Target, a bacterial type II toxin-antitoxin system toxin of the RelE/ParE family: MAYAISYAASAATTLRKLGQRTARRLREAIGKLARAPRPPGFIQLKGGAGEMRIWVGDHRVIYEILDGEPVIMVPRIGHRREVYR
Starting binder, a nanobody of 115 residues: QVQLQESGGGLVQPGGSLRLSCAASGSVSSIESVGWYRQPPGKQREWVATINSDGSTYYADSVKGRFAISRDNAKNTVYLQMNDLKPEDTAVYYCNAALRDDNSWGQGTQVTVSS

Computed backbone of the complex, before any changes:
Amino acid sequence: MAYAISYAASAATTLRKLGQRTARRLREAIGKLARAPRPPGFIQLKGGAGEMRIWVGDHRVIYEILDGEPVIMVPRIGHRREVYR
Amino acid sequence: QVQLQESGGGLVQPGGSLRLSCAASGSVSSIESVGWYRQPPGKQREWVATINSDGSTYYADSVKGRFAISRDNAKNTVYLQMNDLKPEDTAVYYCNAALRDDNSWGQGTQVTVSS
């Protein structure tokens, strides 16, 4: 089963502000989640929402697996030195 | 740096059991989770099970109820108990340690389920 990928507005904005090479790397890694949503290095975050995290270079990608849709929702992308909000 | 070494693979009959071990050394305090992945012959690597640092466990649907992941913090070792093994469980099994900024792989251990 393949998931559709959906970005929250804040994550889409982050991608637009990044350099083209970095943004491409992020989009490619996030796209792979569509067929393999638990890649090596993933962590399921605590907090009850079922959010997960992967690293792509110096960036954290926060995402959720919505099995009923099916959709991978990406609410946040941040640099590793930033505090998650 | 974290080094991982898998062990416990082998040849087993359908319905049998094996326990895989993933021993971690090096900067083990940086490990946030450990996962098992497998690569069946001719297929892509797939996720099997994960244990987070808080002890929460998660399983692929194909192994739920048959496999159990656990951890012995004193030995820095994660185990995968595999019960009721089936021919489709045949694969090279890899452990992966998710670190804050990176991840680390073991070398893999072969599991073969055949009569």

Residues are numbered sequentially along each chain as shown, not by an antibody scheme. Every structure here is a computed model, and whether a mutation helps, hurts or leaves binding alone was likewise judged by computation, not measured. Whether any of these nanobodies really binds is unknown.

The modelled site on the target is mostly loop. One stretch runs from R38 through P39, P40, G41, F42, I43 and Q44 to K46; beside it lie R53 and W55 on strands, and G57, D58 and R80 in loops. It offers exposed backbone, greasy side chains and several positive charges, with D58 as a negative one.

The starting binder meets this site with all three CDRs and some framework. In CDR1, E32 packs against the target's I43 and forms a salt bridge with its R53, while S33 hydrogen-bonds to the backbone of F42. In CDR2, T50 packs on F42, N52 hydrogen-bonds to the backbone of Q44, D54 lies against K46 and Y58 against Q44. In CDR3, N96 packs on P40 and hydrogen-bonds to the backbone of G41, A98 touches G41 and I43, R100 uses its own backbone to hydrogen-bond to W55, D101 pairs with R80 through packing and a salt bridge, and N103 rests on G41. From the framework, Y37 hydrogen-bonds to the backbone of R38 and P39 and packs on P39 and P40, W47 covers R38 and F42, and W105 sits on P40.

The first candidate changes three CDR3 residues of the starting binder: N96D/R100Y/D101N. It adds one negative charge, removes another, and trades an arginine for an aromatic ring. What happens?

Prediction: computed binding goes down by a large margin, and the starting binder remains the working design. The old contacts at these positions were with P40 and G41 (N96), W55 (R100) and R80 (D101). The model gives no trustworthy placement for the replacements, so their new contacts cannot be read. Losing the charge that paired with R80 may contribute, but the three mutations came together and none can be singled out.

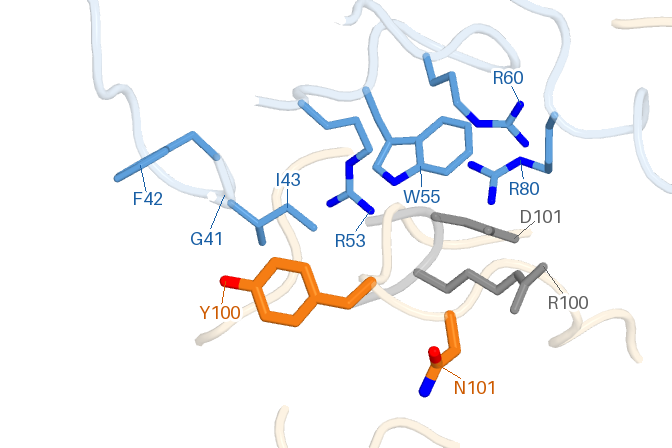
R100Y and D101N in CDR3, with the old side chains gray, the new ones orange and the target's residues blue, including W55 and R80. The close-ups each come from a single predicted structure, whose polar contacts are dashed; only those that persist from model to model count as bonds in the text.

R100I tests a single position in CDR3, putting a greasy, uncharged side chain in place of a long, positive one. Does the working design gain or lose?

Prediction: neither; computed binding stays about level, and R100 is kept. I100 retains the backbone hydrogen bond to the target's W55 and also packs on that residue, while S33 loses its hydrogen bond to the backbone of F42. A plausible reading is that the small gain and the small loss offset each other.

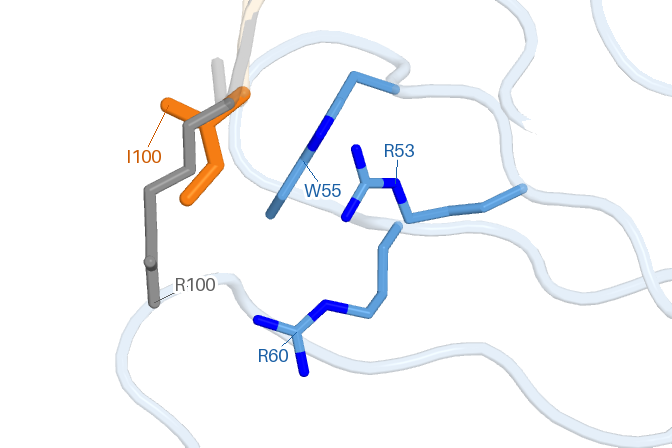
The R100I mutation near the target's R53, W55 and R60.

V34M lies in CDR1, at a residue with no steady contact to the target. Can a longer hydrophobic side chain matter there?

Prediction: the candidate comes out behind, and V34 stays in the working design. There was no contact to lose, and the model does not place M34 with any confidence. The contacts therefore do not explain the result.

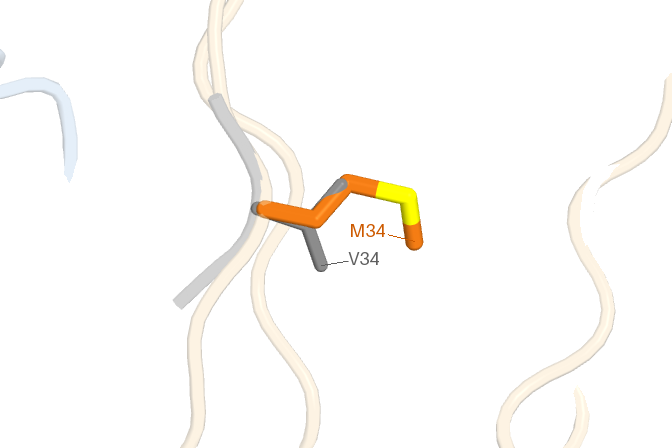
The V34M mutation in CDR1, with no target residue close enough to be drawn.

In CDR2, N52L exchanges a polar side chain for a greasy one of similar size. Is that a fair trade?

Prediction: no; predicted binding is weaker, and N52 is retained. N52 hydrogen-bonds to the backbone of the target's Q44. The pose of L52 is too uncertain to interpret, but leucine's side chain cannot form a hydrogen bond, which probably accounts for at least part of the drop.

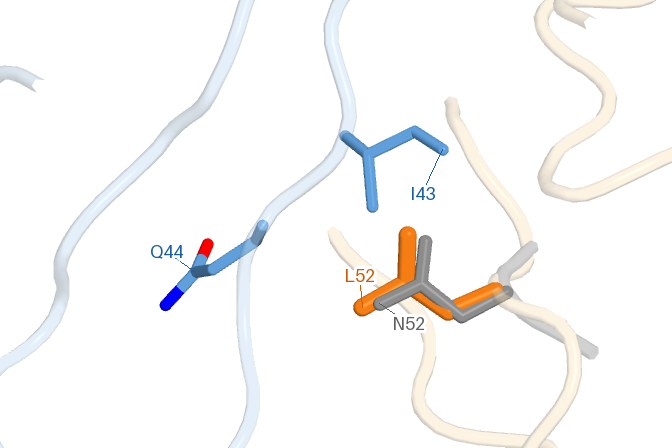
The N52L mutation laid onto the earlier design's pose, beside the target's I43 and Q44.

The next candidate spans two loops: Y58K in CDR2 with R100F and D102E in CDR3. How does Y58K/R100F/D102E fare?

Prediction: it falls far behind, and the working design is unchanged. Before, Y58 packed on the target's Q44, R100 made its backbone hydrogen bond to W55, and D102 came only marginally close to W55. None of the three new side chains has a reliable modelled position. Losing the aromatic ring at 58 may hurt, though this combination cannot show which mutation is responsible.

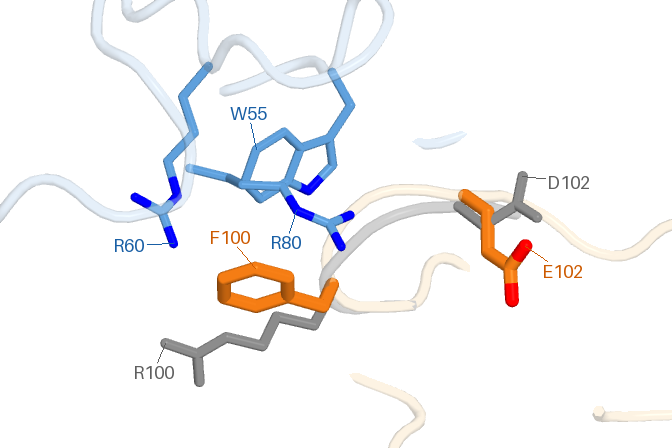
R100F and D102E laid onto the earlier design's pose, near the target's W55, R60 and R80.

E32K reverses a charge in CDR1, close to a positive residue of the target. What should that do?

Prediction: almost nothing; the candidate ranks level with the working design, which keeps E32. K32 still packs on the target's I43, but the salt bridge with R53 is gone, as is S33's hydrogen bond to the backbone of F42. Since losing the charge pair carries no clear cost, that salt bridge seems to count for little in this prediction.

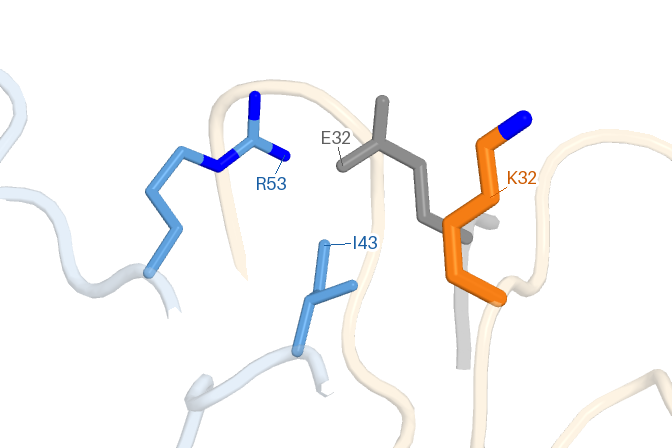
The E32K mutation beside the target's I43 and R53.

S33W/Y58N/R100Y touches all three CDRs, bringing in a large ring in CDR1, removing one in CDR2 and adding another in CDR3. Is the exchange worthwhile?

Prediction: predicted binding is much weaker, and the candidate is set aside. S33 had hydrogen-bonded to the backbone of the target's F42, Y58 had packed on Q44, and R100 had bonded through its backbone to W55. No dependable pose replaces these contacts. Tryptophan is far bulkier than serine and may not fit at 33, but the blame cannot be divided among the three.

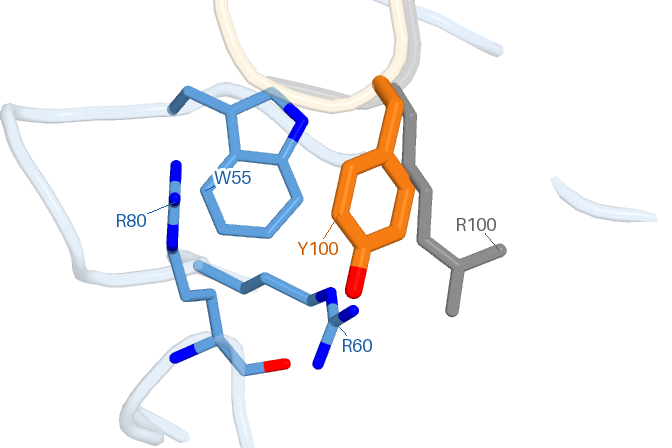
The R100Y mutation laid onto the earlier design's pose, near the target's W55, R60 and R80.

D101R flips a charge in CDR3, where the starting aspartate already has a salt bridge to the target's R80. Is it wise to put an arginine there?

Prediction: computed binding goes up, and R101 enters the working design. The salt bridge with R80 disappears and the two arginines now sit close together, which is normally unfavorable. In exchange, R101 forms a salt bridge with the target's D58 and packs on W55 as well as R80; nearby, N103 now also touches P40. The likely reason is that the new charge pair and wider packing outweigh the like charges.

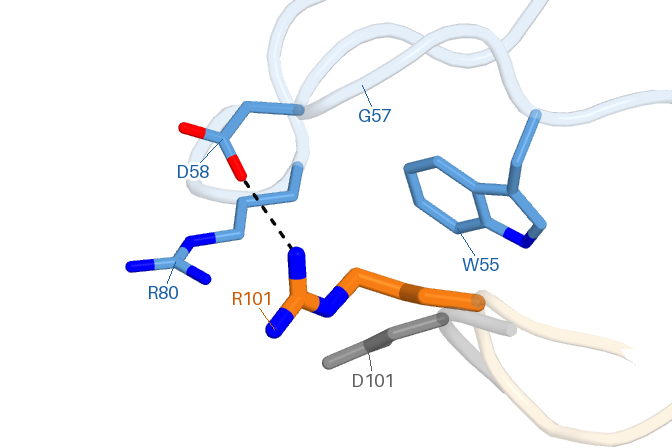
The D101R mutation among the target's W55, G57, D58 and R80.

N103Y places an aromatic ring near the end of CDR3, facing a proline and a glycine. Does the larger side chain pay off?

Prediction: not noticeably; the candidate comes out even, and N103 stays for now. Y103 packs on the target's P40 and G41, just as N103 did, and D54 picks up packing on K46. With the same two neighbors covered, the flat result is unsurprising.

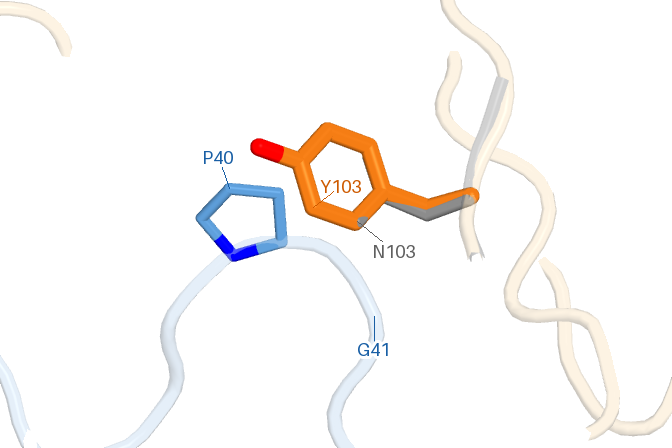
The N103Y mutation beside the target's P40 and G41.

T50Q, in CDR2, lengthens a small polar side chain and gives it an amide. What does the extra reach bring?

Prediction: the candidate comes out ahead, and Q50 joins R101 in the working design. T50 only packed on the target's F42. Q50 keeps that packing and adds hydrogen bonds to the backbone of F42 and Q44, while S33 now packs on I43. Y37 and N96 each lose a hydrogen bond, to the backbone of R38 and G41 respectively. The longer polar side chain probably more than repays those losses.

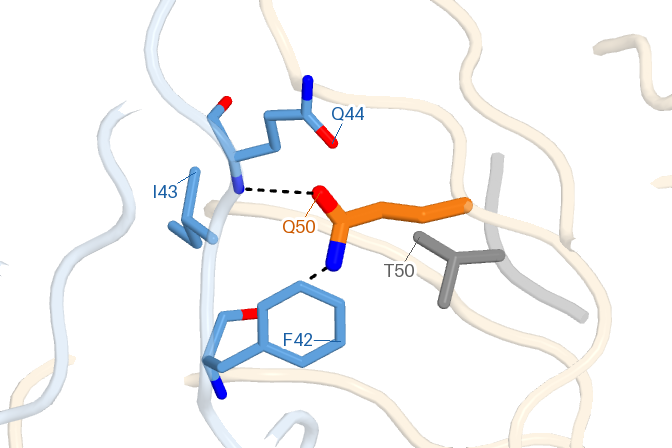
The T50Q mutation near the target's F42, I43 and Q44.

Q50L keeps much of the length at that same position but removes the polar group. Was it size or polarity that counted?

Prediction: computed binding goes down, so Q50 remains. L50 still packs on the target's F42 but loses both backbone hydrogen bonds. S33, Y37 and N96 regain hydrogen bonds to the backbone of F42, R38 and G41, yet this does not rescue the candidate. Polarity therefore appears to matter at 50, not just bulk.

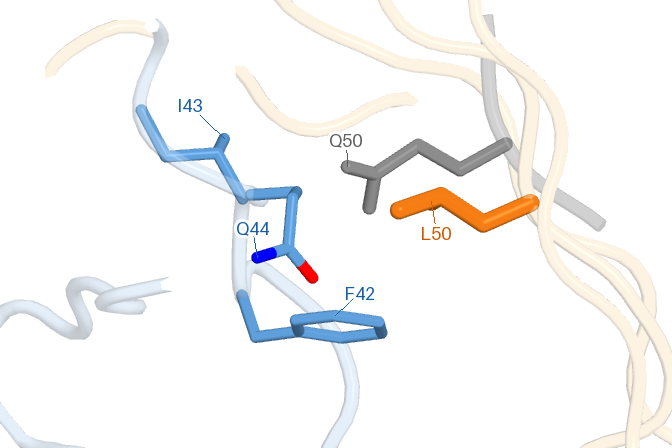
The Q50L mutation near the target's F42, I43 and Q44.

R100G strips away a whole side chain in CDR3, one that by now packs on the target's W55. Can less be more?

Prediction: yes; predicted binding is stronger, and G100 is adopted. It makes only slight contact with the target's R53 and W55, so direct packing is lost, while N96 recovers its hydrogen bond to the backbone of G41. That one bond is a thin explanation, and the contacts do not fully account for the gain.

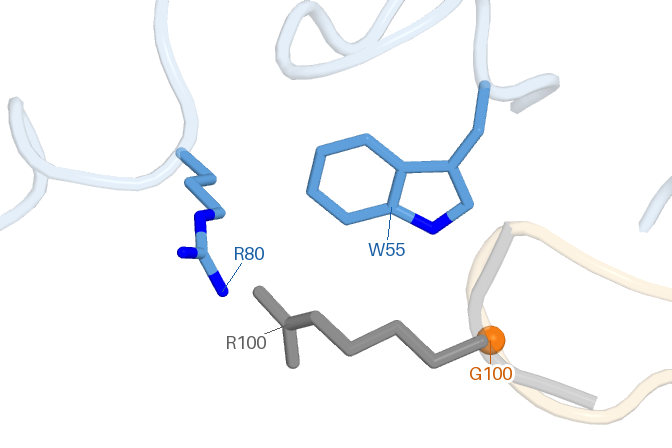
The R100G mutation near the target's W55 and R80.

Q50W/D54Y/R101Q puts two aromatic residues into CDR2 and takes the charge off residue 101. Does added ring surface compensate?

Prediction: far from it; the candidate lands well behind, and the working design stands. Q50 had supplied two backbone hydrogen bonds and packing on F42, and R101 its salt bridge with the target's D58, while D54 had only a weak contact with K46. The new side chains have no pose worth trusting. Losing the charge at 101 is one likely cost, but the mutations cannot be separated.

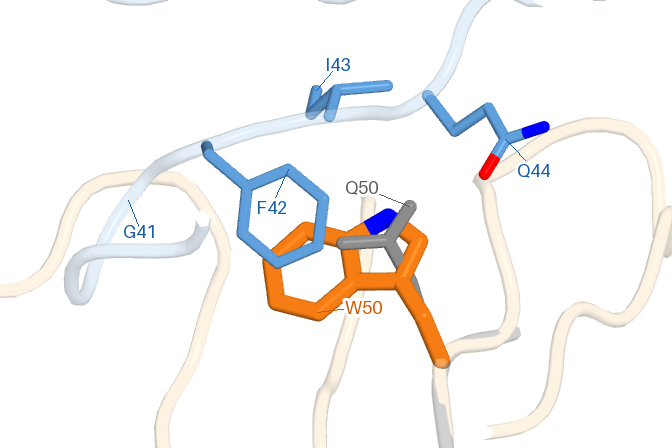
The Q50W mutation laid onto the earlier design's pose, near the target's G41, F42, I43 and Q44.

N96S/L99A/N103Y trims two CDR3 side chains and enlarges a third. N103Y alone was neutral earlier, in a different background. What does the trio do?

Prediction: it comes out ahead, and all three mutations enter the working design. S96 has just a faint contact with the target's P40, losing N96's packing there and its hydrogen bond to the backbone of G41. Residue 99 has no steady contact before or after, and Y103 covers P40 and G41 as N103 did. The contacts do not explain the gain, and it belongs to the trio, not to any one member.

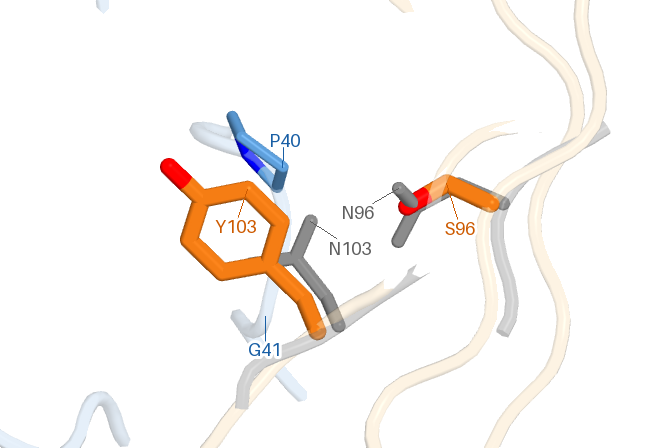
N103Y and N96S beside the target's P40 and G41.

Q50T/S56I/R101D returns positions 50 and 101 to their starting residues and adds a greasy side chain at 56, in CDR2. How much is lost?

Prediction: a great deal; computed binding drops sharply, and the working design is kept. T50 packs on the target's F42 without Q50's hydrogen bonds. D101 still packs on W55 and R80, but its salt bridge is with R80 instead of D58. I56 has no steady contact, where S56 had a marginal one with K46. W47 also stops packing on F42, while Y37 and D54 gain packing on P40 and K46. Losing polar reach at 50 and the charge pair with D58 fits the fall, though the shares are unknown.

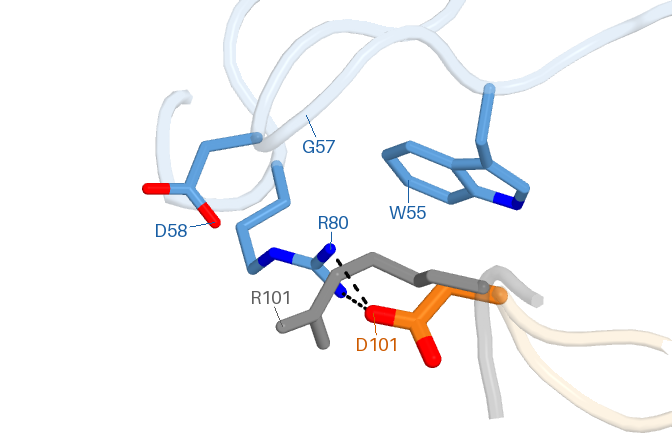
The R101D mutation among the target's W55, G57, D58 and R80.

Y58R, in CDR2, replaces an aromatic ring with a long, charged side chain. Can it do the tyrosine's job?

Prediction: predicted binding is weaker, and Y58 stays. R58 packs on the target's Q44 and even hydrogen-bonds to it. Elsewhere, though, Q50 and N52 both lose hydrogen bonds to the backbone of Q44, and S33 no longer packs on I43. The new bond probably does not make up for what its neighbors give up.

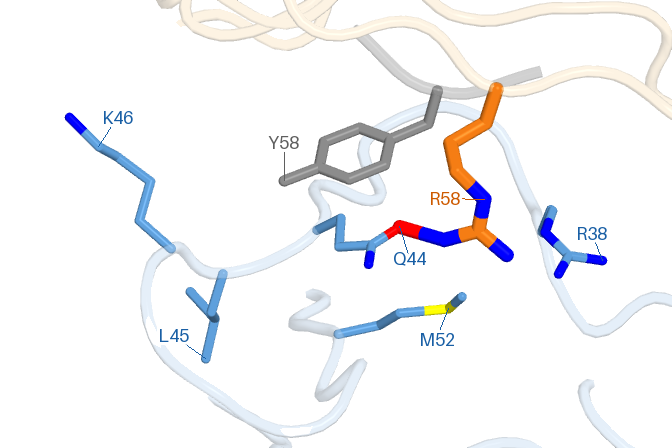
The Y58R mutation near the target's R38, Q44, L45, K46 and M52.

Y58H keeps an aromatic ring at that position, but a smaller and more polar one. Is that close enough?

Prediction: no; this candidate also comes out behind, and Y58 is kept. H58 hydrogen-bonds to the target's Q44 but no longer packs on it. Q50 loses its hydrogen bonds to the backbone of F42 and Q44, and N52 loses its own to Q44; Y37 gains packing on P40. As with arginine, one new polar contact seems a poor return for several lost.

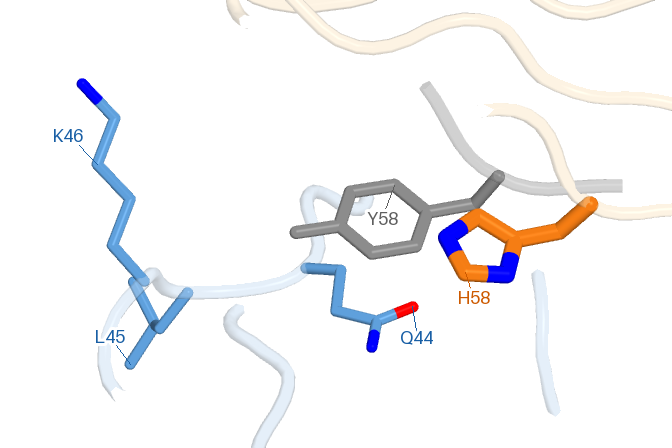
The Y58H mutation near the target's Q44, L45 and K46.

The overall best is therefore the working design as it stood after N96S/L99A/N103Y. It differs from the starting binder by T50Q, N96S, L99A, R100G, D101R and N103Y, and its predicted binding is far stronger than the start's, with a confidently modelled interface.

Final binder: QVQLQESGGGLVQPGGSLRLSCAASGSVSSIESVGWYRQPPGKQREWVAQINSDGSTYYADSVKGRFAISRDNAKNTVYLQMNDLKPEDTAVYYCSAAAGRDYSWGQGTQVTVSS

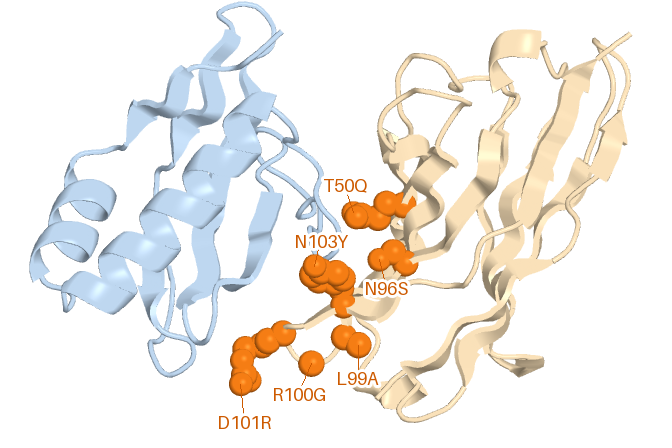
The whole final complex, with the target pale blue, the binder pale orange and the side chains that differ from the start shown as orange spheres.

What does this target want from a binder? The predictions favor a polar CDR2 that reads the exposed backbone of F42 and Q44. Position 50 wants a side chain that is both long and polar: glutamine outranks threonine and leucine in direct comparisons, and tryptophan appears only in a failed combination. Position 52 favors asparagine over leucine. Position 58 favors tyrosine; arginine and histidine each rank lower, apparently because neighboring hydrogen bonds suffer.

In CDR3, position 101 favors arginine, which can pair with D58 and lie against W55, despite the nearby R80. Aspartate ranks lower there, and the uncharged asparagine and glutamine were seen only in poor combinations. At 100, glycine is favored over arginine, for reasons the contacts leave open; isoleucine matched arginine in the original background, and the larger rings were never tested alone. A tyrosine at 103 is acceptable and belongs to a helpful trio with S96 and A99, but its own share is unproven.

In CDR1, E32's salt bridge with R53 looks dispensable, whereas V34 is better left alone even though it touches nothing. Y37, W47, A98 and W105 contact the target in the final model, but they were never varied, so their importance is only presumed. What the predictions advise against is swapping hydrogen-bonding side chains in CDR2 for greasy ones, and assuming that a larger side chain or one extra contact must mean better binding.